# Designing a minibinder against an Archangium aromatase/cyclase

This site on an aromatase/cyclase from Archangium posed a problem of mixed chemistry. Acidic and basic side chains sat close together, interspersed with amides, hydroxyls and a few aromatic rings. A binder had to find partners for those polar groups and fit the nonpolar patches between them, across helices, strands and loops.

The target sequence, which may be one domain of the protein: METSVKNEIVIKQSPDIVYRCCTQVESWPQVFPTCLEVKQNAVNGNTREVIMEMTVSNAFGTNTIRSHRHYEHERQHIQFKMLTVPPQFAGMHGTWSVEPCEGGSRLVVIHTFEPAQPTAQAREELKRNVYVNTDQVLTHLKAWAERN

The starting 73-residue minibinder: MTIEEIEELLEALDEADRRAREQGRPGLFDESDPAVKRAARLSIKLLGTDDFLYDPAAVRSNLREQLRRKRRQ

Predicted structure:
């Protein structure tokens, strides 16, 4: 049974710059303390469809994860689906969206996932950890985007 | 694209990337920067898109793969 977590943050920067912070993943190891390394490759030469491989160290341990990302630059929207997940998860997918708003931009991130352990307690613990981890990521992204 | 065109575009992308890093903005291109404008013009001319602004790593990887294939022909 899938569950969703929504995070959002207001960033005092143009939507285009905020969106580019979400797409320029080669910079992430220098921005996010939990991101140790990252690379991505286009699928069949289409740079709007990528396979990303990222090594992260966070509340879920140190894991190298692979995901498929689909970019809709004109809508400032990203869909992703994990091809591999940390052991606490059976699967995950989600979206990143940037919208203009008063004061700059609103960045919205939705994670939809299934716990590896199908208990209510495990589900609620994972929802909390995903929310906290994502909030920390968005805080670093905000600081990065607002410096530029 | 010819080998020379791919090499010229890769050089332009590398220059834009160096400028962004010098400004403390690795990968966040300033579109008013002449180096970024040059990379954008070449990207549109040779690739039909300026998608490097969003994901320069994927664009560079794709170009390097094309260069590798052409050098083996």
């Amino acid at each position: 049974m899938e569950t969703s977590v929504k995070n959002e943050i207001v960033i005092k920067q143009s939507p285009d710059i905020v969106y580019r912070c979400c797409t320029q993943v080669e910079s992430w190891p220098q921005v996010f303390p939990t991101c140790l390394e990252v690379k991505q490759n286009a699928v069949n030469g289409n740079t709007r469809e990528v396979i990303m491989e990222m090594t992260v160290s966070n509340a879920f341990g140190t894991n190298t994860i692979r995901s498929h990302r689909h970019y809709e630059h004109e809508r400032q929207h990203i869909q992703f689906k994990m091809l591999t997940v940390p052991p606490q998860f059976a699967g995950m997918h989600g979206t990143w969206s940037v919208e203009p708003c008063e004061g700059g931009s609103r960045l919205v991130v939705i994670h939809t996932f299934e716990p590896a352990q199908p208990t209510a307690q495990a589900r609620e613990e994972l929802k909390r950890n995903v929310y906290v981890n994502t909030d920390q990521v968005l805080t670093h992204l905000k600081a990065w985007a607002e410096r530029n | 694209m010819t080998i020379e065109e791919i090499e010229e575009l890769l050089e332009a992308l590398d220059e834009a990337d160096r400028r962004a890093r010098e400004q403390g903005r690795p990968g966040l291109f300033d579109e008013s920067d002449p180096a970024v404008k040059r990379a954008a013009r070449l990207s549109i001319k040779l690739l039909g898109t300026d998608d490097f602004l969003y994901d320069p790593a994927a664009v560079r990887s794709n170009l390097r793969e094309q260069l590798r294939r052409k050098r083996r022909q």

The binder met the target through two loops and its third helix. The loop spanning binder positions 25 to 31 faced the target's R20, W144 and N148. The loop containing positions 51 to 55 ran past the target's R48, H73 and Q24, and helix 3 followed along E26, N41 and T47.

All structures and outcomes here were computational predictions, and none was tested experimentally. Each trial made one mutation in the parent, meaning the best design up to that point.

## Trial 1: D55S

The D55S variant was compared with the parent, and its predicted binding was better. In the binder's loop, D55 had hydrogen-bonded to and rested against the target's Q40, whereas serine only grazed Q40 and T47. Binder Y54 gained a hydrogen bond to target D16, while binder R60 lost its salt bridge with target E26. A small neutral residue may have cost less to desolvate than a carboxylate. D55S was carried forward.

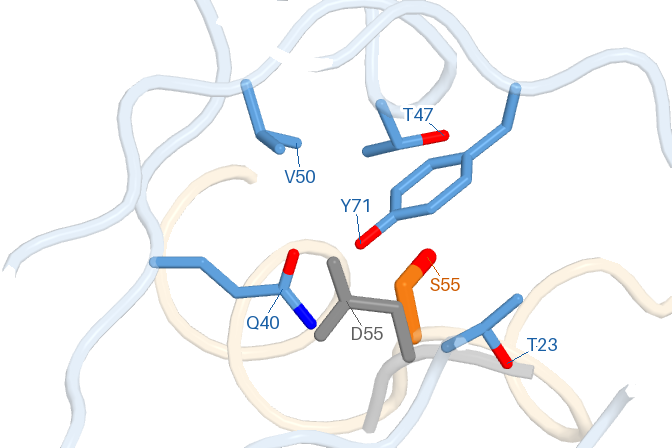
D55S near target Q40 and T47, with the old side chain in gray, the new one in orange and target residues in blue. Here and below, any dashes link polar atoms that lie close in one sampled model; the text follows the consensus of the predictions, so the two can differ.

## Trial 2: Y54T

Computationally, the binder carrying Y54T bound less well than the parent. This loop tyrosine had lain against the target's Y19, R20 and H73 and hydrogen-bonded to D16. Threonine kept Y19, H73 and a backbone hydrogen bond to T23, but reached neither D16 nor R20. Binder L28 and L53 also lost touch with R20, suggesting that a short side chain left this patch poorly covered.

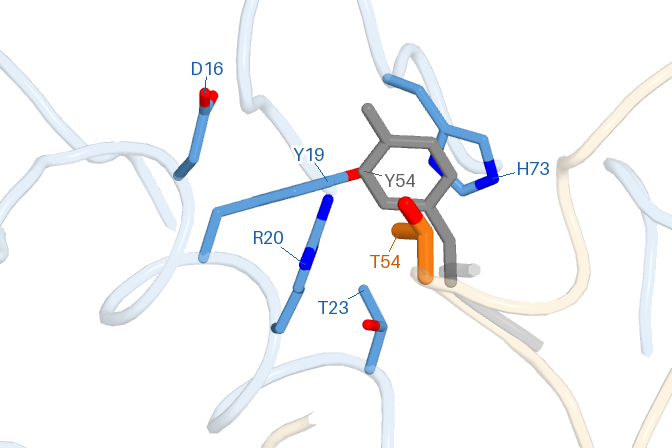
Y54T among target D16, Y19, R20, T23 and H73.

## Trial 3: Y54F

Y54F was predicted to be unfavorable. Phenylalanine preserved the ring's contacts with target Y19, R20 and H73, and added a main-chain hydrogen bond with Q24. Without the hydroxyl, however, it lost the bond to D16, which may account for the decline in this parent.

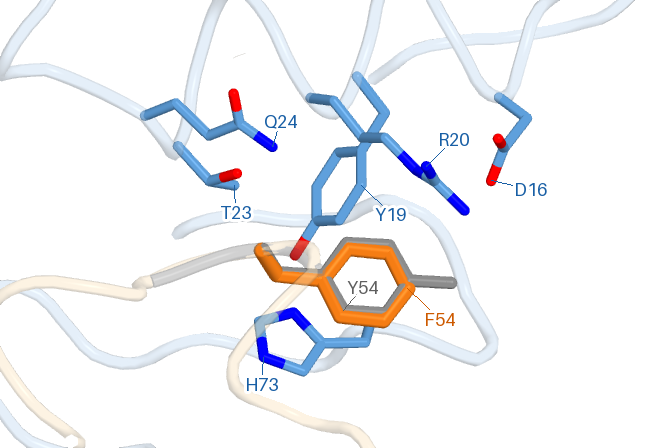
Y54F with target D16, Y19, R20, Q24 and H73.

## Trial 4: A57S

For A57S, the computed verdict was neutral. Near the start of helix 3, alanine had rested against the target's E26. Serine kept that contact and added side-chain and backbone hydrogen bonds to it, while binder L28 lost contact with target R20. The new bonds may merely have replaced ones to water. The parent was retained.

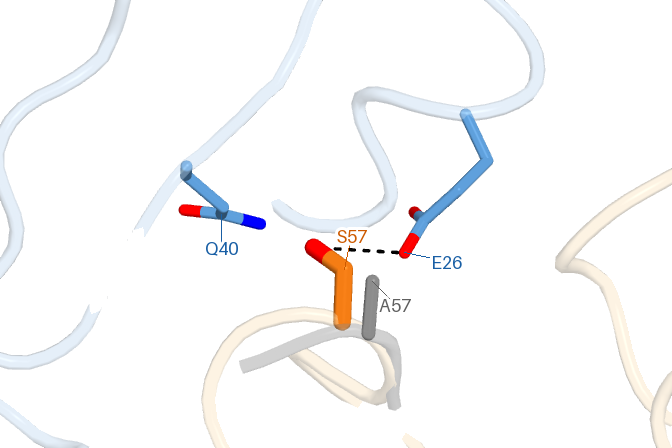
A57S beside target E26 and Q40.

## Trial 5: Y54D

Set against the parent, the Y54D variant had far worse predicted binding. Aspartate formed a salt bridge with target R20 and still touched Y19 and H73, but gave up the tyrosine's packing on R20 and its hydrogen bond to D16. The ion pair apparently could not repay the loss of bulk and the placement of a negative charge near D16.

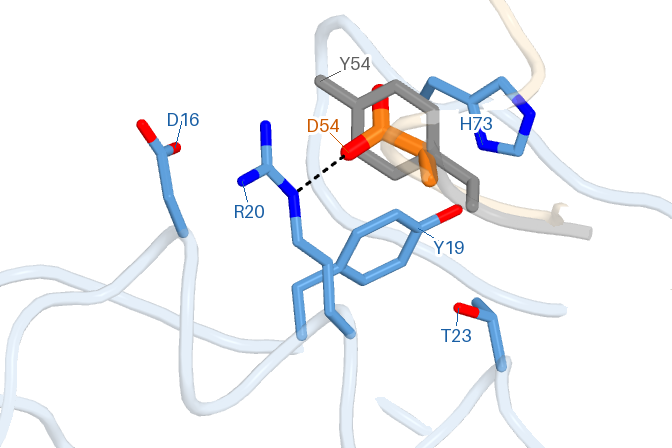
Y54D among target D16, Y19, R20 and H73.

## Trial 6: E31A

In the model, the binder carrying E31A compared unfavorably with the parent. This loop glutamate had formed a salt bridge with target R20 while sitting near the like-charged D16. Alanine made no lasting contact, and binder L53 also came away from R20. The attraction seemed to have been worth more than the repulsion cost.

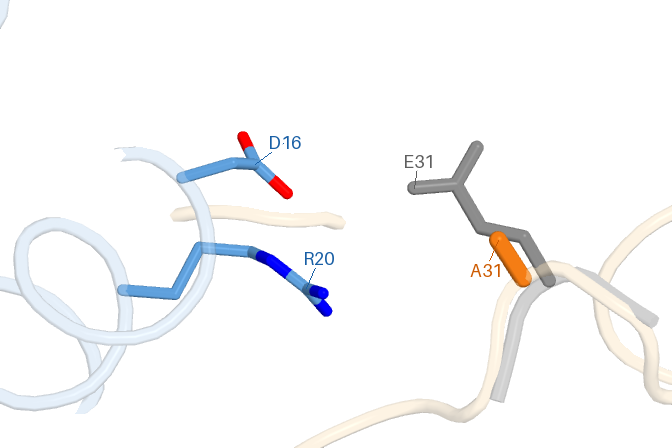
E31A opposite target D16 and R20.

## Trial 7: D51T

The predicted effect of D51T was strongly unfavorable. D51, in the binder's loop, had formed a salt bridge with the target's R48. With neutral threonine there, the binder could not be placed reliably on the target, which suggested that the ion pair helped fix its orientation.

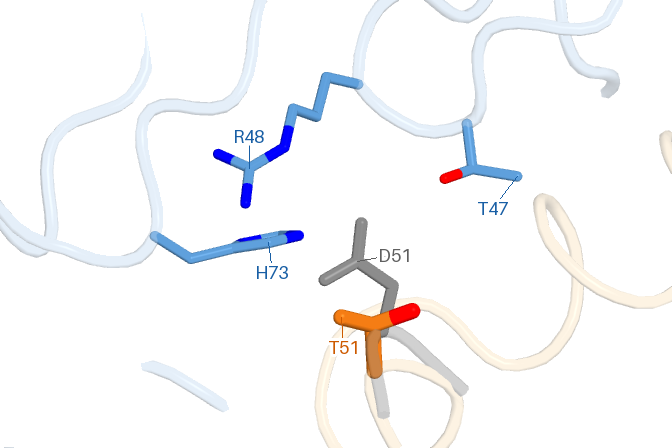
D51T near target T47, R48 and H73.

## Trial 8: R25W

R25W came out neutral in the computation. The loop arginine had leaned on the target's N148, while tryptophan only brushed R147. Binder P56 picked up a contact with target E26. The large ring found no snug site, and the arginine had apparently contributed little. The mutation was not kept.

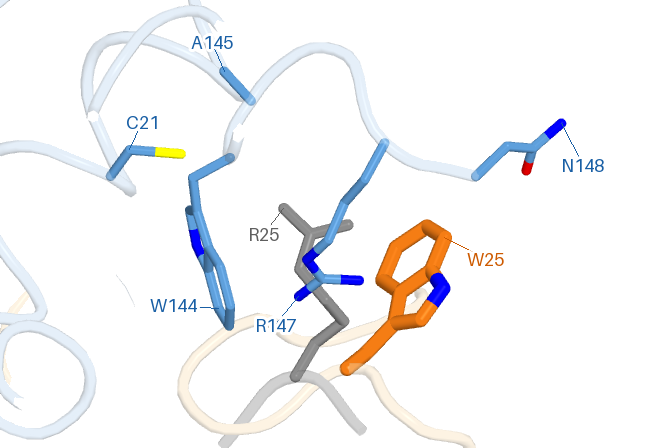
R25W near target W144, R147 and N148.

## Trial 9: Y54K

The Y54K variant was predicted to bind about as well as the parent. Lysine retained the contacts with target Y19, H73 and T23, but lost the bond to D16 and brought a positive charge close to R20. Binder D51 gained contact with target H73, and binder S61 with N41 and A42. These gains and lysine's long aliphatic stem may have compensated, though the contacts did not settle why it fared better than phenylalanine. Tyrosine stayed.

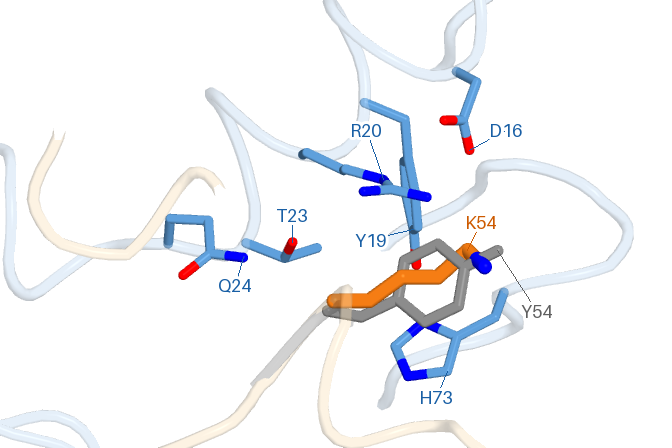
Y54K among target D16, Y19, R20 and H73.

## Trial 10: L28V

Computationally, L28V weakened binding relative to the parent. The loop leucine had lain against target R20, whereas valine touched W144 and N148 instead. Both side chains were hydrophobic, so the difference probably came from leucine's longer reach toward the arginine.

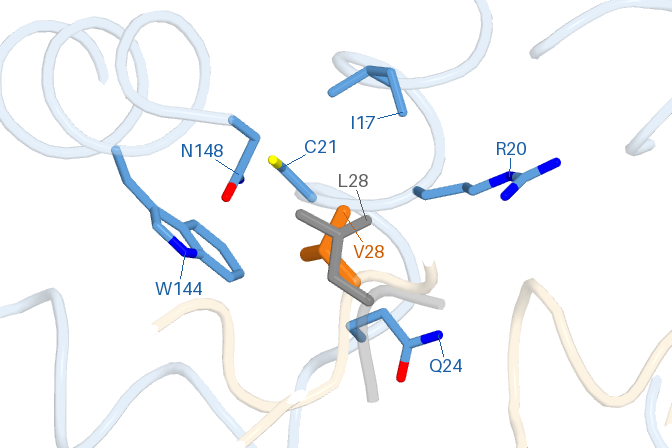
L28V with target R20, C21, W144 and N148.

## Trial 11: S61L

S61L had no clear effect on predicted binding. On helix 3, serine had hydrogen-bonded to target N41, while leucine only skimmed Q40 and N41. Binder P26, L53 and Y54 also lost their contacts with target S27, R20 and D16, respectively. The contacts did not explain why these losses were tolerated. Serine was retained.

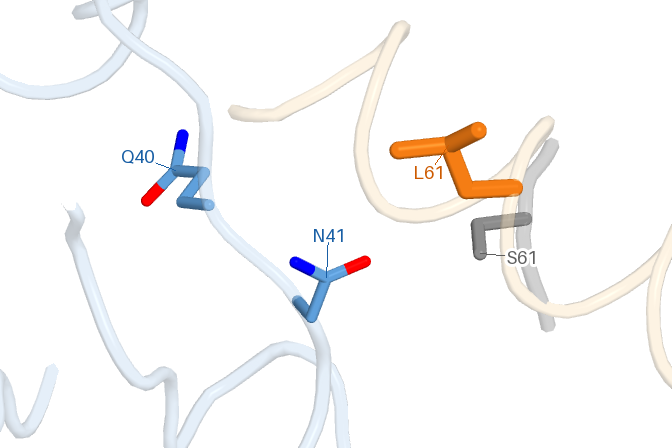
S61L beside target Q40 and N41.

## Trial 12: D51I

For D51I, the computed verdict was a large loss. Isoleucine removed the salt bridge to target R48, and again no reliable binding pose emerged. With polar and hydrophobic replacements both faring badly, the missing carboxylate was the likeliest cause, although both were also β-branched and might have distorted the loop.

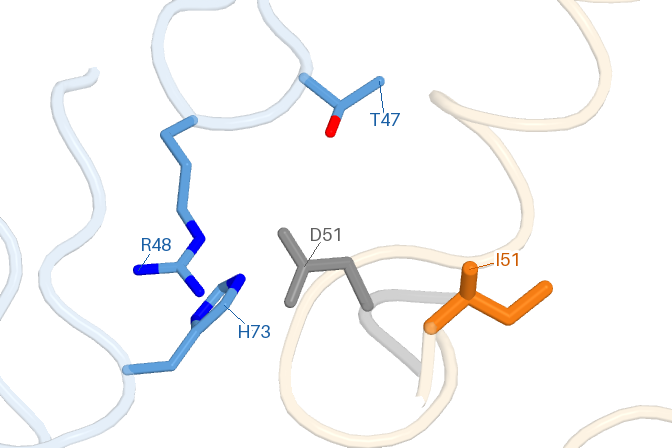
D51I laid onto the parent's pose, near target T47, R48 and H73.

## Trial 13: A58G

Compared with the parent, the A58G variant was predicted to bind far worse. This helix 3 alanine had lightly touched the target's Q40, A42, T47 and V50, and glycine grazed only A42 and T47. Such faint contacts hardly explained the size of the loss. Glycine may also have destabilized the helix, besides leaving a small gap.

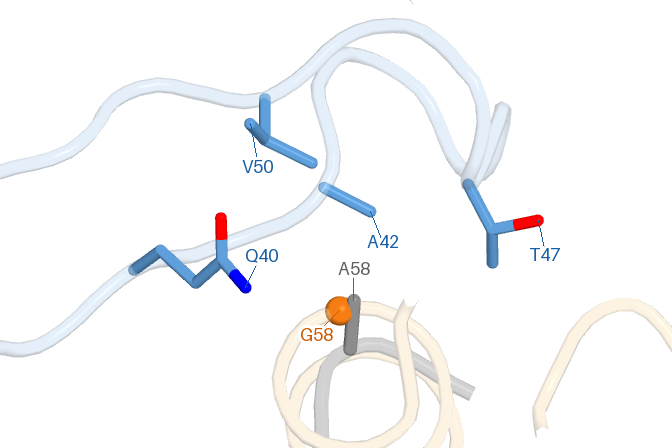
A58G facing target Q40, A42, T47 and V50.

## Trial 14: P56L

In the model, the binder carrying P56L bound better than the parent. At the start of helix 3, proline had rested on target Q24, and leucine instead made a backbone hydrogen bond to it. New hydrogen bonds also linked binder D51 to target T47, the F52 backbone to Q24, and S55 to Q40. Replacing proline freed a backbone NH and may have let the adjoining loop settle. P56L joined D55S in the parent.

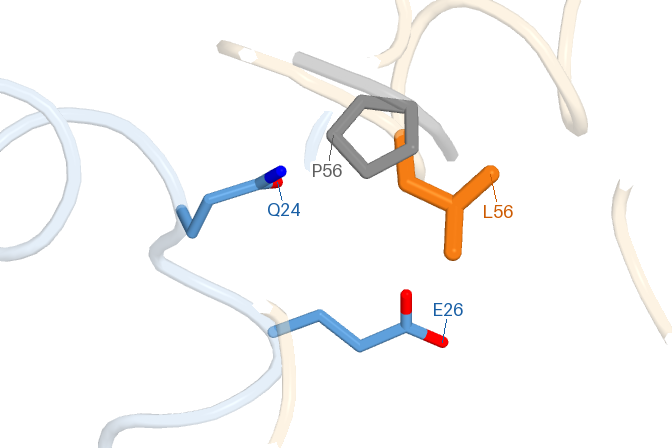
P56L beside target Q24 and E26.

## Trial 15: A57S

On the new parent, A57S was predicted to be favorable. Where alanine had simply touched target E26, serine bonded to E26 through its backbone and to Q40 through its hydroxyl. Elsewhere, contacts were traded: binder R25 gained a hydrogen bond to target N148, S61 switched its bond from N41 to the A42 backbone, and P26 and N62 lost theirs.

The Q40 bond had been absent in trial 4, so P56L may have positioned the serine to reach it. A57S was carried forward.

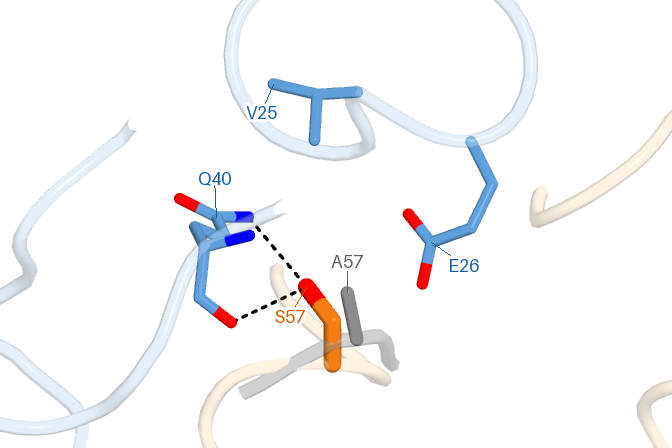
A57S with target V25, E26 and Q40.

## Trial 16: Y54D

The computed verdict on Y54D was again a large loss. Aspartate paired with target R20 but surrendered the ring's packing against it, the D16 hydrogen bond and a main-chain bond with Q24. Binder D51 also lost its bond to target T47. A short acid appeared to suit this patch poorly in either parent.

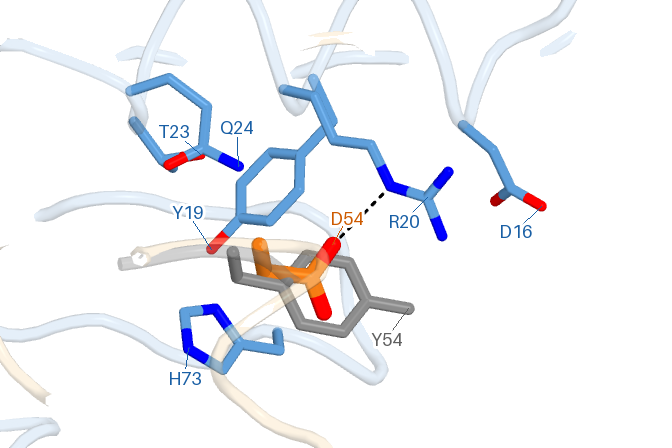
Y54D with target D16, Y19, R20, Q24 and H73.

## Trial 17: A58L

The A58L variant was judged against the parent, and its predicted binding was worse. Alanine had rested on target T47, while leucine spread across Q40, N41, A42, T47 and V50. Despite this wider contact, binder S57 lost its hydrogen bond to Q40. The larger side chain probably crowded its neighbor, and together with glycine it pointed to a space suited to a methyl group.

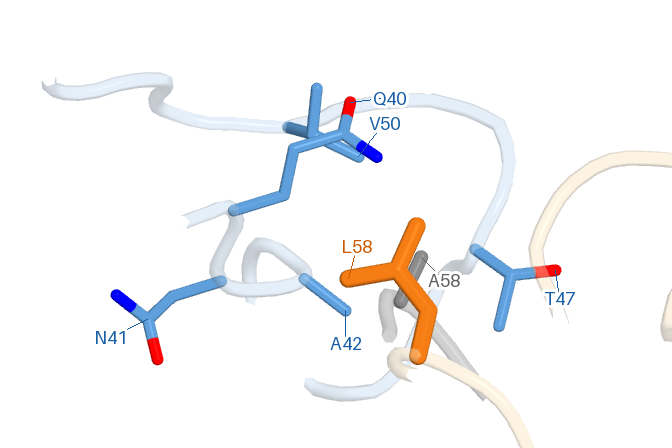
A58L against target Q40, N41, A42, T47 and V50.

## Trial 18: Y54F

Computationally, the binder carrying Y54F bound comparably to this parent. Phenylalanine kept the packing on target Y19, R20 and H73 and the backbone bonds to T23 and Q24. The D16 hydrogen bond disappeared, as did binder R25's bond to target N148. The hydroxyl seemed to matter less than in trial 3, perhaps because neighboring residues now supported the loop. Tyrosine was retained.

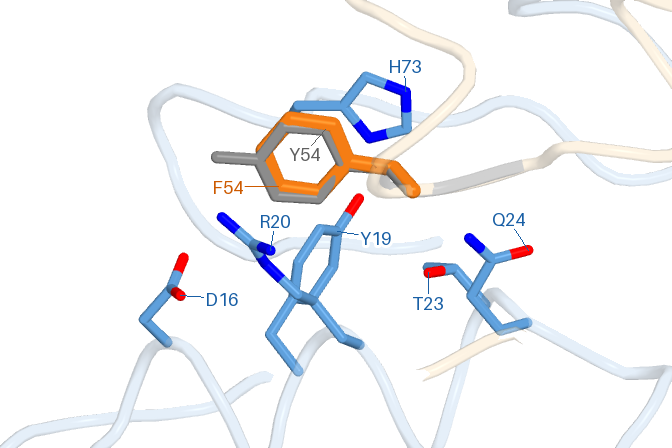
Y54F among target D16, Y19, R20, T23, Q24 and H73.

## The resulting design

The best design was D55S+P56L+A57S, with all three mutations at the junction of the loop and helix 3. It was predicted to bind far better than the starting binder, and its interface was modelled with confidence.

Its sequence: MTIEEIEELLEALDEADRRAREQGRPGLFDESDPAVKRAARLSIKLLGTDDFLYSLSAVRSNLREQLRRKRRQ

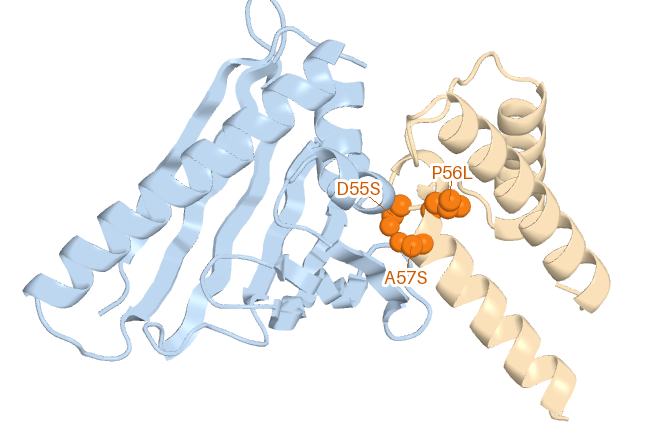
The whole final complex, with the target in pale blue, the binder in pale orange and the mutated side chains as orange spheres.

## What this target wants from a binder

The predictions favored an acidic binder residue opposite each of two target arginines: D51 against R48 above all, and E31 against R20. They preferred leucine to valine at binder position 28. At position 54 they favored a long side chain over target Y19 and H73. Tyrosine was never bettered, lysine matched it, and phenylalanine matched it only in the later parent.

At the entry to helix 3, the predictions favored serine at 55, leucine in place of proline at 56 and, with that leucine present, serine at 57. This stretch hydrogen-bonded to the target's Q24, E26 and Q40. Position 58 did best with alanine, while 25 and 61 each tolerated a bulky replacement without benefit.

The changes to avoid, by these predictions, were removing either acid, putting threonine or especially aspartate at 54, and shrinking or enlarging A58. An added salt bridge or wider contact did not ensure better predicted binding, and a mutation's value could change with its neighbors.